A nanobody and its mutants against a PH domain-containing protein

The starting design was a nanobody that sat against a largely helical surface of its target, a PH domain-containing protein, making contact through its CDR1 and CDR3 loops. Every structure and every effect on binding described here was computed, not measured.

Target sequence: MRLETYFEHDSDDQILQKRSHDELKLWLQQINYNVEESDRLAKISSNVLKDRALRDAFLEMITYMQDVLKELKAYEKSMPNYKECDHLECDMFYINKHQSIGHKYLNTIKGYQKIKDTFYSQFLH

Starting nanobody, numbered sequentially rather than by an antibody scheme: QLQLVESGGGLVQAGGSMRLSCAASRNIKYNVMGWHRQAPGKQRELVAKIKNKKPDYADSVKGRFTISRDNTKNTVYLQMNSLKVEDTAVYYCAAEFKFIPRTYWGQGTQVTVSS

Folding the sequences together gives this model.
Amino acid sequence: MRLETYFEHDSDDQILQKRSHDELKLWLQQINYNVEESDRLAKISSNVLKDRALRDAFLEMITYMQDVLKELKAYEKSMPNYKECDHLECDMFYINKHQSIGHKYLNTIKGYQKIKDTFYSQFLH
Amino acid sequence: QLQLVESGGGLVQAGGSMRLSCAASRNIKYNVMGWHRQAPGKQRELVAKIKNKKPDYADSVKGRFTISRDNTKNTVYLQMNSLKVEDTAVYYCAAEFKFIPRTYWGQGTQVTVSS
């Protein structure tokens, strides 16, 4: 994770926006890596484990993670509008949006960990 | 992706039996399979689901309905015994992906129980 340097004179809104954007970049990087890793695990599932059901499960996981990437990128595209917030209702909207997207990100990571655990169990008899 | 096709519905007299089938277009090993129903003017409700080998039933159908699955045939079944008029509904097959919240639905099959 790489955080931008924060200056003492930055407004609270500017600091929040920088932190939210930095966190979103990390989420994008993690999901992209997981898609690439899932592709490799799908190939190992079919070619080494001879398990087409597990291969198909990884392919479905890839499709889901690509949908999550689309949502994260749409959220990133909307982030310049935060600079125009000047009242509490607007601030709360973006805070709630970030929290909602973050929850979806965490659930995605948890689901990915579960399918990887299923994969590893094929080797750890 | 995953497509579900229900079959086996129709007209049956109260006290009778009927077996519904749901054919999946892909392997269902990593799905929680279930049956839901929707009676006219009512909300869709869970009837039965099966996670791995463990079934779970709505109270209204316990002891009368049995859910089962055959992963080699990519098929899930609902055996309905001692049918009542209140069991009349459109029955939907559902598949939940085990690892993330994604659910696939069939188009439904009508079950009509006459007195």
């Amino acid at each position: 994770m790489r955080l931008e340097t924060y200056f003492e004179h930055d407004s609270d809104d500017q600091i929040l926006q920088k932190r939210s954007h930095d966190e979103l970049k990390l989420w994008l990087q993690q999901i992209n890596y997981n898609v690439e890793e899932s592709d490799r695990l799908a190939k190992i599932s079919s070619n080494v484990l001879k398990d087409r059901a597990l291969r198909d499960a990884f392919l479905e996981m890839i499709t889901y993670m690509q949908d999550v990437l689309k949502e994260l990128k749409a959220y990133e595209k909307s982030m310049p509008n935060y600079k125009e917030c000047d009242h509490l209702e607007c601030d709360m909207f973006y805070i709630n949006k970030h929290q909602s997207i973050g929850h979806k990100y965490l659930n995605t990571i948890k689901g990915y960990q579960k399918i990887k655990d299923t994969f590893y169990s094929q080797f750890l008899h | 992706q995953l497509q579900l096709v229900e079959s086996g519905g129709g007209l049956v007299q109260a006290g009778g039996s009927m077996r519904l089938s749901c054919a999946a277009s892909r392997n269902i090993k990593y799905n929680v399979m279930g049956w839901h129903r929707q009676a006219p003017g009512k909300q869709r409700e869970l009837v039965a689901k099966i996670k791995n080998k463990k079934p779970d039933y709505a109270d209204s159908v316990k002891g009368r309905f049995t859910i089962s699955r055959d992963n080699t045939k990519n098929t899930v079944y609902l055996q309905m015994n001692s049918l009542k008029v209140e069991d009349t509904a459109v029955y939907y097959c559902a598949a939940e992906f085990k690892f993330i919240p994604r659910t696939y639905w069939g188009q439904g099959t009508q079950v009509t129980v006459s007195s």

In CDR1, Asn27 and Lys29 rested on target Ala53, while Tyr30 covered target Ala53, Leu54, Ala57 and Thr118. In CDR3, Phe97 lay against target Ala57, Glu60 and Met61, Phe99 against target Lys114, Ile115 and Thr118, and Ile100 against target Met61 and Tyr64. The nanobody's Arg102 leaned on that same tyrosine and formed a salt bridge with target Asp67, and its Tyr104 hydrogen-bonded to target Glu60. Each mutant was made from, and compared with, the best design so far, which we will call the baseline.

The first mutant, Ile100→Met/Pro101→Trp, ranked far worse. Ile100 had rested on target Met61 and Tyr64, with Pro101 just grazing the latter, and now the nanobody could not be placed reliably. Trading a rigid proline for a bulky indole may have disturbed the loop, although neither mutation was tested alone.

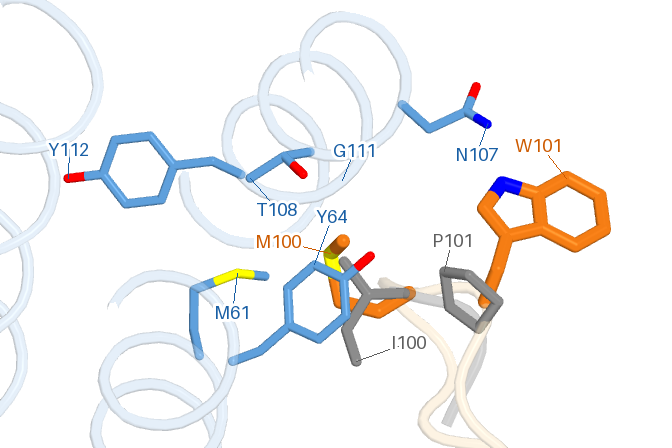
Ile100→Met/Pro101→Trp is shown near target Met61 and Tyr64, with old side chains gray, new ones orange and target residues blue. The close-ups each come from a single predicted structure, whose polar contacts are dashed; only those that persist from model to model count as bonds in the text.

Tyr30→Arg/Arg102→Gly also ranked far worse, with no dependable model of the complex. It removed both the ring covering the nonpolar patch around target Leu54 and the salt bridge to target Asp67. Either loss could have mattered.

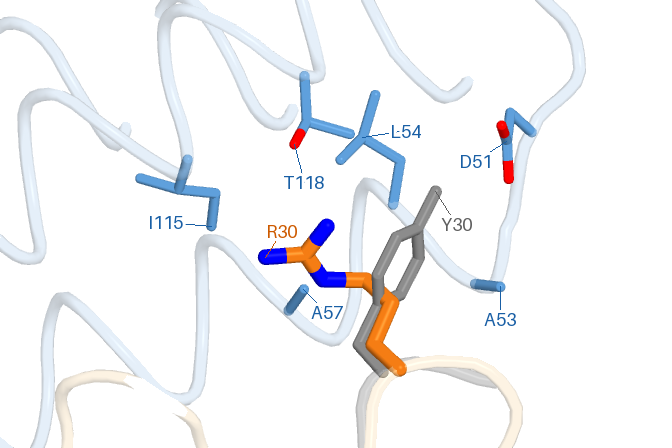
Tyr30→Arg is shown near target Ala53, Leu54 and Ala57, with the mutant laid onto the baseline pose.

With Phe99→Ile/Arg102→Tyr, the ranking was again far worse and the placement uncertain. Isoleucine lacks the flat face that phenylalanine had offered target Lys114 and Ile115, and a neutral tyrosine cannot replace arginine's charge pairing with target Asp67.

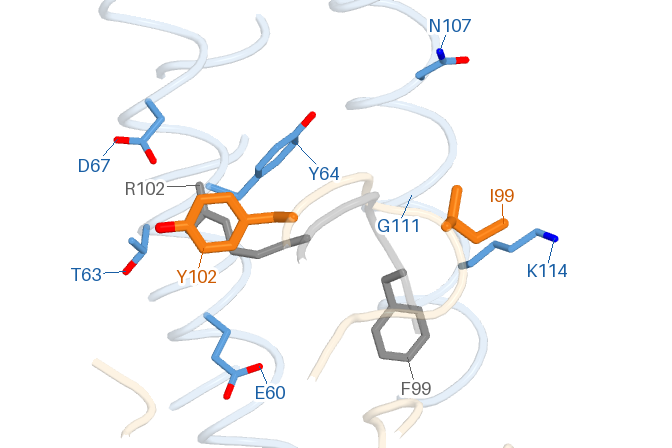
Phe99→Ile/Arg102→Tyr appears with target Tyr64, Asp67 and Lys114.

Phe99→Val, on its own, ranked far worse. This single change left the nanobody without a convincing position, probably because a short, branched side chain could not span target Lys114, Ile115 and Thr118 as the ring had. Being hydrophobic was apparently not enough here.

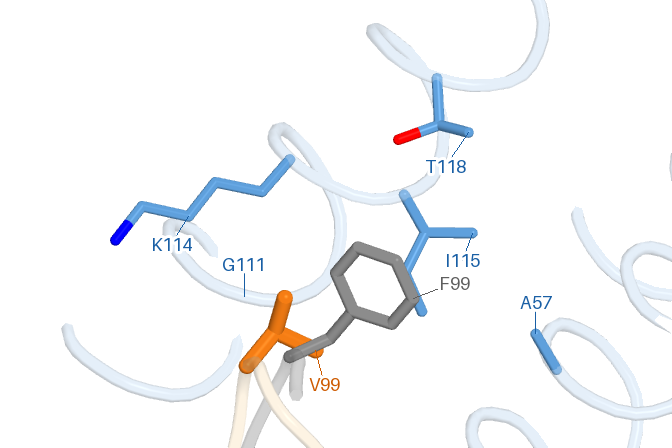
Phe99→Val is drawn beside target Lys114, Ile115 and Thr118.

Tyr30→Asp/Arg102→Glu ranked about level with the baseline and was not kept. The nanobody shifted, and Asp30, lacking the tyrosine's nonpolar contacts, sat near the like charge of target Asp56. Glu102 formed a salt bridge with target Lys104 in place of the one to Asp67, and hydrogen-bonded to target Tyr64. Nanobody residues 99 to 101 gained packing while Lys29 and Phe97 lost some, so gains and losses may have cancelled.

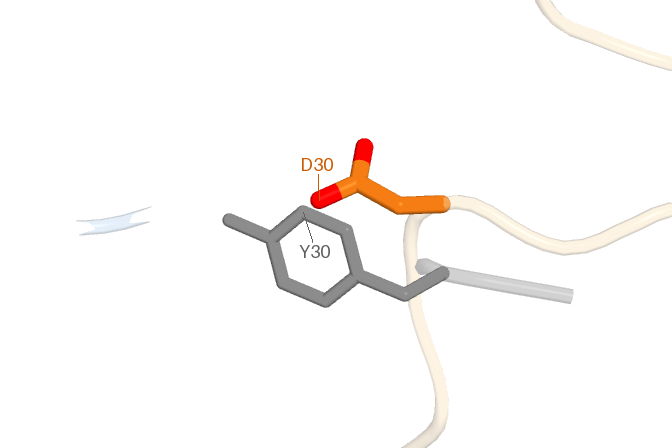
Tyr30→Asp is shown with the old nanobody laid onto the new pose.

Next, Tyr30→Ile/Ile100→Glu ranked far worse and gave no trustworthy pose. A carboxylate would be costly to bury where Ile100 had met target Met61 and Tyr64, though losing the ring over target Leu54 and Ala57 may have contributed too.

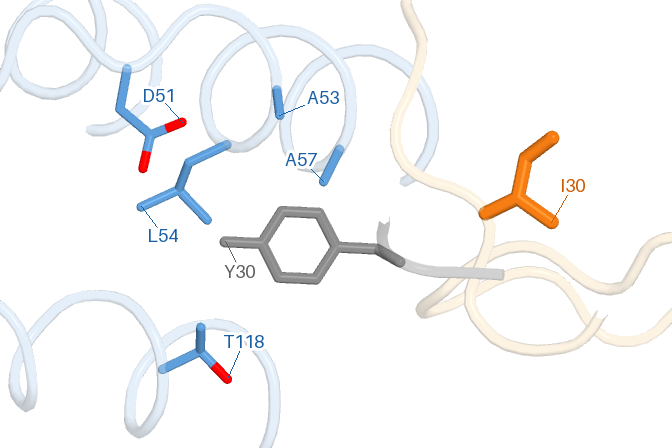
Tyr30→Ile is drawn near target Leu54, Ala57 and Thr118, with the mutant superimposed on the baseline pose.

Phe97→Leu/Ile100→Pro likewise ranked far worse, its binding mode unresolved. Both original side chains had touched target Met61. Leucine offers less surface than phenylalanine, and proline restricts the backbone, so both packing and loop shape may have suffered.

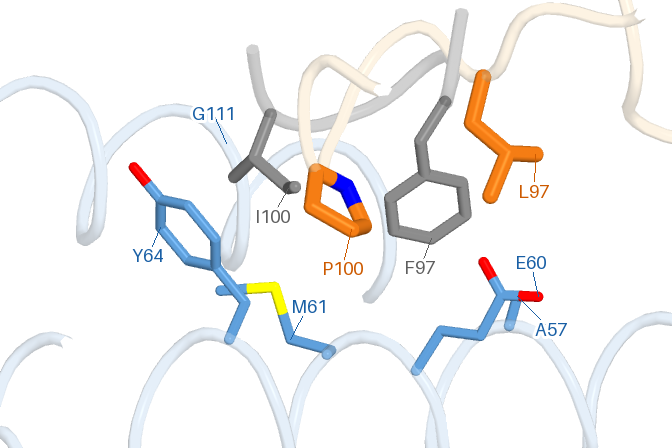
Phe97→Leu/Ile100→Pro appears with target Ala57, Glu60, Met61 and Tyr64.

Lys53→Arg/Ile100→Pro ranked far worse too, and could not be positioned with confidence. Lys53, in CDR2, had made no lasting contact and its replacement was conservative. Suspicion therefore fell on the proline, which displaced the isoleucine lying against target Met61 and Tyr64.

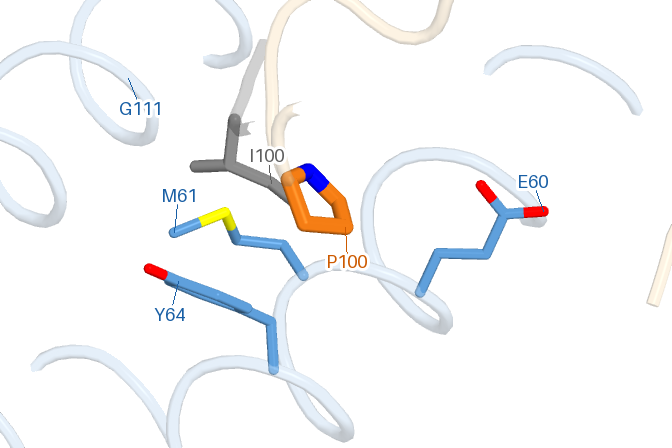
Ile100→Pro is shown beside target Met61 and Tyr64.

Asn31→Tyr ranked better and became the baseline. The asparagine had had no steady partner, and the tyrosine only brushed target Glu60. Elsewhere, Pro101 settled against target Tyr64 and Arg102 gained a salt bridge to target Glu60, while Phe97 lost touch with target Met61. The benefit may thus have been indirect, through the seating of CDR3.

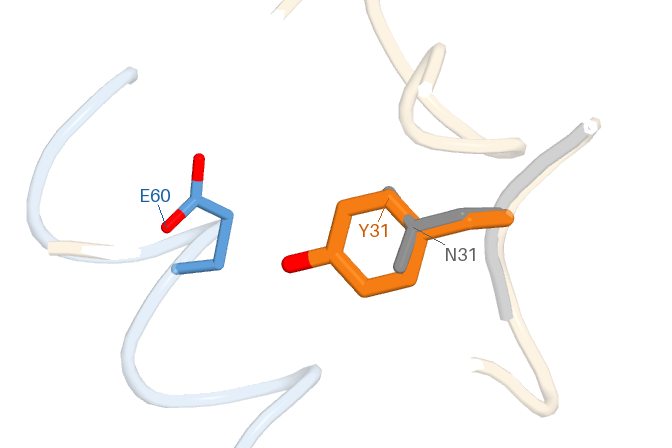
Asn31→Tyr is drawn with target Glu60.

Tyr31→Phe/Phe99→Tyr left the ranking essentially unchanged and was set aside. Phe31 skimmed target Glu60 as the tyrosine had. Tyr99 kept the ring's contacts with target Lys114 and Ile115 and added a hydrogen bond to target Thr118. Either ring seemed acceptable at both positions.

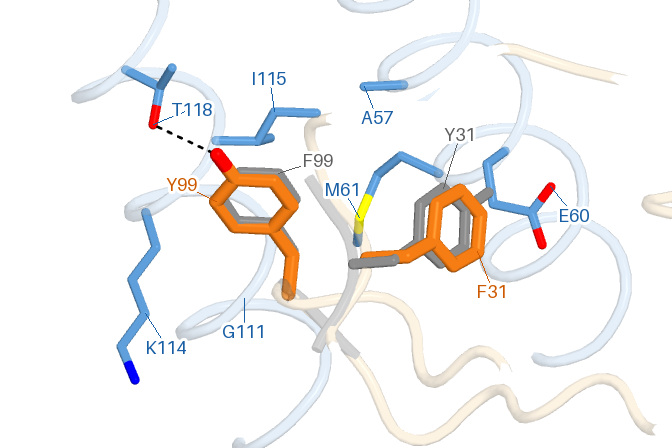
Tyr31→Phe/Phe99→Tyr appears with target Glu60, Lys114, Ile115 and Thr118.

Phe99→Leu/Ile100→Tyr ranked far worse, and no reliable complex emerged. Losing the ring beside target Lys114 and Ile115 fitted the earlier results at position 99, but a tyrosine might also have crowded the space by target Met61 and Tyr64.

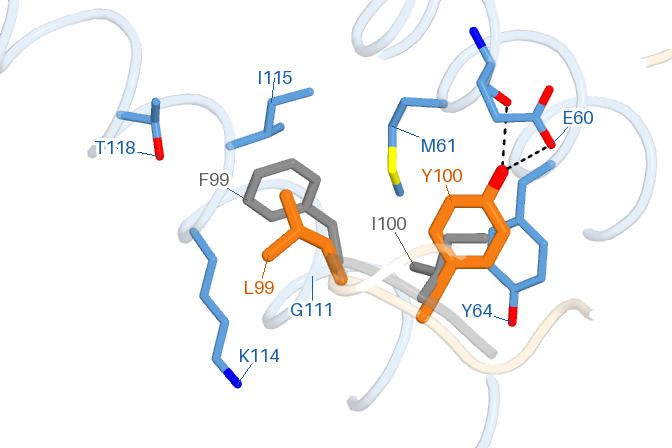
Phe99→Leu/Ile100→Tyr is shown among target Met61, Tyr64, Lys114 and Ile115.

Asn52→Asp/Ile100→Met ranked better, and both mutations were carried forward. Met100 preserved the contacts with target Met61 and Tyr64 and reached on to target Asn107, Thr108 and Gly111, while Phe97 regained target Met61. Nanobody residue 52 made no consistent contact in either form. Methionine's flexible reach was the visible explanation, but a contribution from the aspartate could not be excluded.

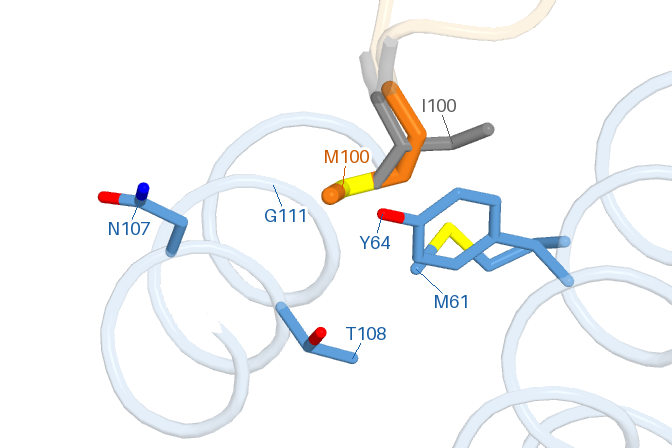
Ile100→Met is drawn with target Met61, Tyr64, Asn107, Thr108 and Gly111.

Lys29→Ile made no real difference to the ranking, so the lysine stayed. Its contact with target Ala53 dwindled to a glancing one with isoleucine, suggesting that this contact contributed little.

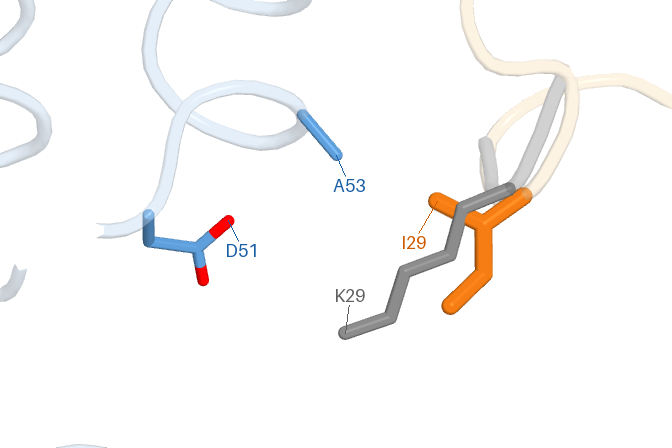
Lys29→Ile appears near target Asp51 and Ala53.

Phe99→Tyr/Met100→Val ranked better and took over as the baseline. Tyr99 stayed against target Lys114 and Ile115, added target Gly111, and hydrogen-bonded to target Thr118, a natural partner for its hydroxyl. Val100 gave up methionine's extra reach but still met target Met61 and Tyr64. Those farther contacts were evidently dispensable, though the gain belonged to the pair of mutations.

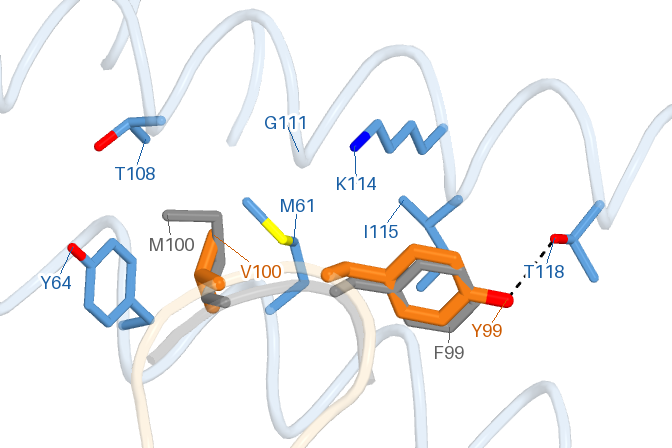
Phe99→Tyr/Met100→Val is shown with target Met61, Tyr64, Ile115 and Thr118.

Arg26→Met ranked about the same and was not adopted. In this baseline, Arg26 formed a salt bridge with target Glu60, whereas methionine lay against target Asp56. Perhaps the new contact compensated, or the bridge was worth little because that glutamate had other partners.

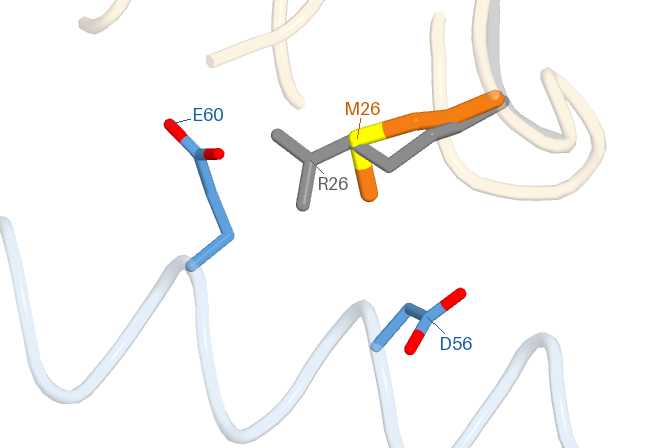
Arg26→Met is drawn beside target Asp56 and Glu60.

Asn27→Ser/Tyr99→Phe also ranked on a par with the baseline, which stood. Serine touched target Ala53 as asparagine had. Phe99 lost the hydrogen bond to target Thr118 but retained target Gly111, Lys114 and Ile115. The ring therefore seemed more important than its hydroxyl, hinting that Val100 had a share in the earlier gain.

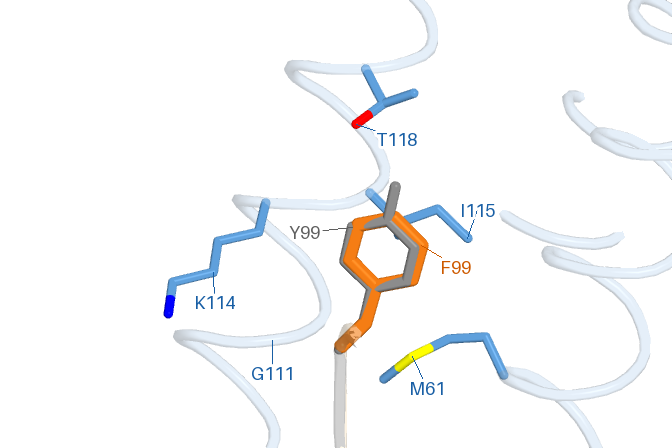
Tyr99→Phe appears with target Gly111, Lys114, Ile115 and Thr118.

Phe97→Trp/Tyr99→Arg ranked far worse, leaving the pose in doubt. Tryptophan may have been too large for the site at target Ala57, Glu60 and Met61, while arginine replaced an aromatic ring with a positive charge that target Lys114 could repel.

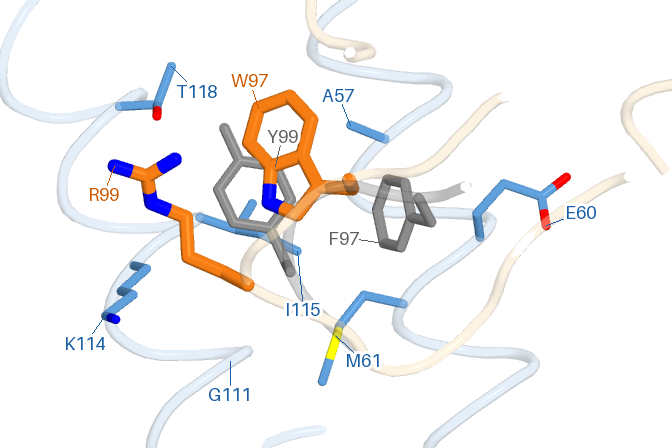
Phe97→Trp/Tyr99→Arg is shown among target Ala57, Met61, Lys114 and Ile115.

The single mutation Phe97→Met ranked far worse. Methionine still touched target Ala57 and Glu60 but no longer Met61. The nanobody's Arg26 also lost its salt bridge to target Glu60, and a new hydrogen bond from Tyr30 to target Asp51 did not make up the difference. This site appeared to need the shape and rigidity of a phenyl ring.

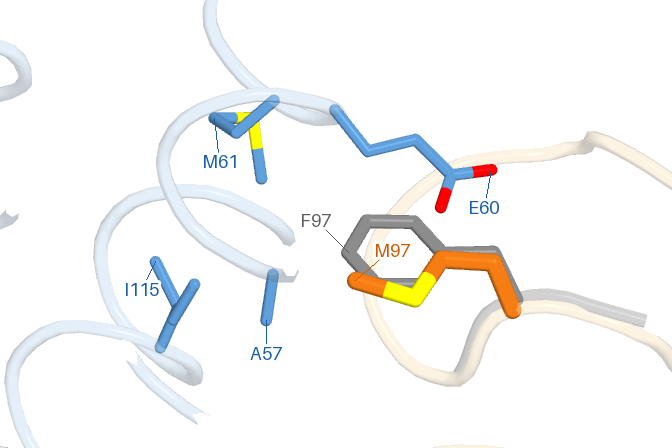
Phe97→Met is drawn with target Ala57, Glu60 and Met61.

Tyr30→Arg/Pro101→Tyr ranked far worse. Where Tyr30 had covered target Ala53, Leu54, Ala57 and Thr118, arginine held only Ala57, and Tyr101 scarcely reached target Tyr64, on which the proline had rested. Thinner packing at either position could explain the drop.

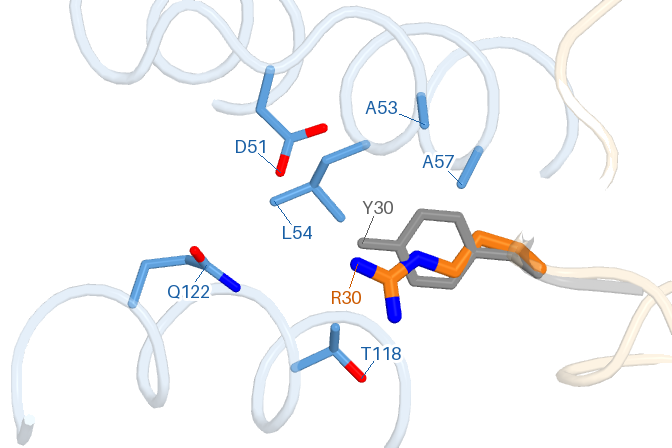
Tyr30→Arg appears beside target Ala53, Leu54, Ala57 and Thr118.

The best design overall thus carried Asn31→Tyr/Asn52→Asp/Phe99→Tyr/Ile100→Val. It ranked far better than the start, and its interface was predicted with confidence.

Final nanobody: QLQLVESGGGLVQAGGSMRLSCAASRNIKYYVMGWHRQAPGKQRELVAKIKDKKPDYADSVKGRFTISRDNTKNTVYLQMNSLKVEDTAVYYCAAEFKYVPRTYWGQGTQVTVSS

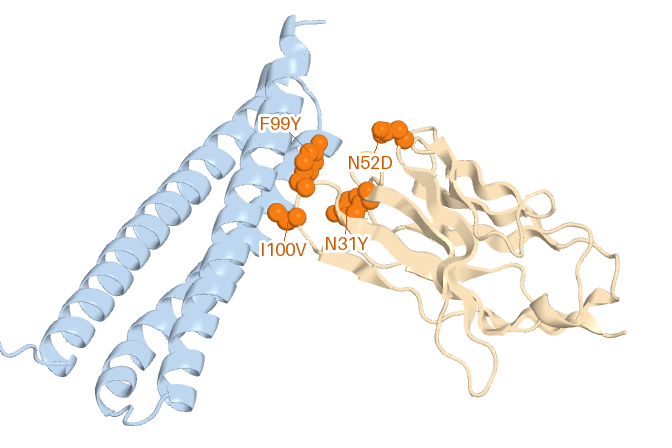
The whole final complex is shown with the target pale blue, the nanobody pale orange and the side chains that differ from the start as orange spheres.

So what did this target want from a binder? The predictions favored aromatic rings laid against its helices: phenylalanine at nanobody position 97, over target Ala57 and Met61, and phenylalanine or tyrosine at 99, against target Lys114 and Ile115. Position 100 suited a nonpolar, non-aromatic side chain facing target Met61 and Tyr64, with valine in the best design and Pro101 beside it. In CDR1, the favored arrangement had Tyr30 over the patch around target Leu54 and an aromatic residue at 31. Around this core, the best design met target Glu60 with hydrogen bonds from Tyr31 and Tyr104 and salt bridges from Arg26 and Arg102, the latter also pairing with target Asp67. Nanobody positions 26, 27 and 29 tolerated the replacements tried.

The clearest things to avoid were methionine at 97 and valine at 99, each sufficient to lower predicted binding sharply. With less certainty, because the mutations came in pairs, the predictions also disfavored leucine or tryptophan at 97, other non-aromatic residues at 99, proline, glutamate or tyrosine at 100, and large rings at 101. Replacing Tyr30 or Arg102 was tolerated only when both became acidic and the modelled nanobody shifted, and even that brought no gain.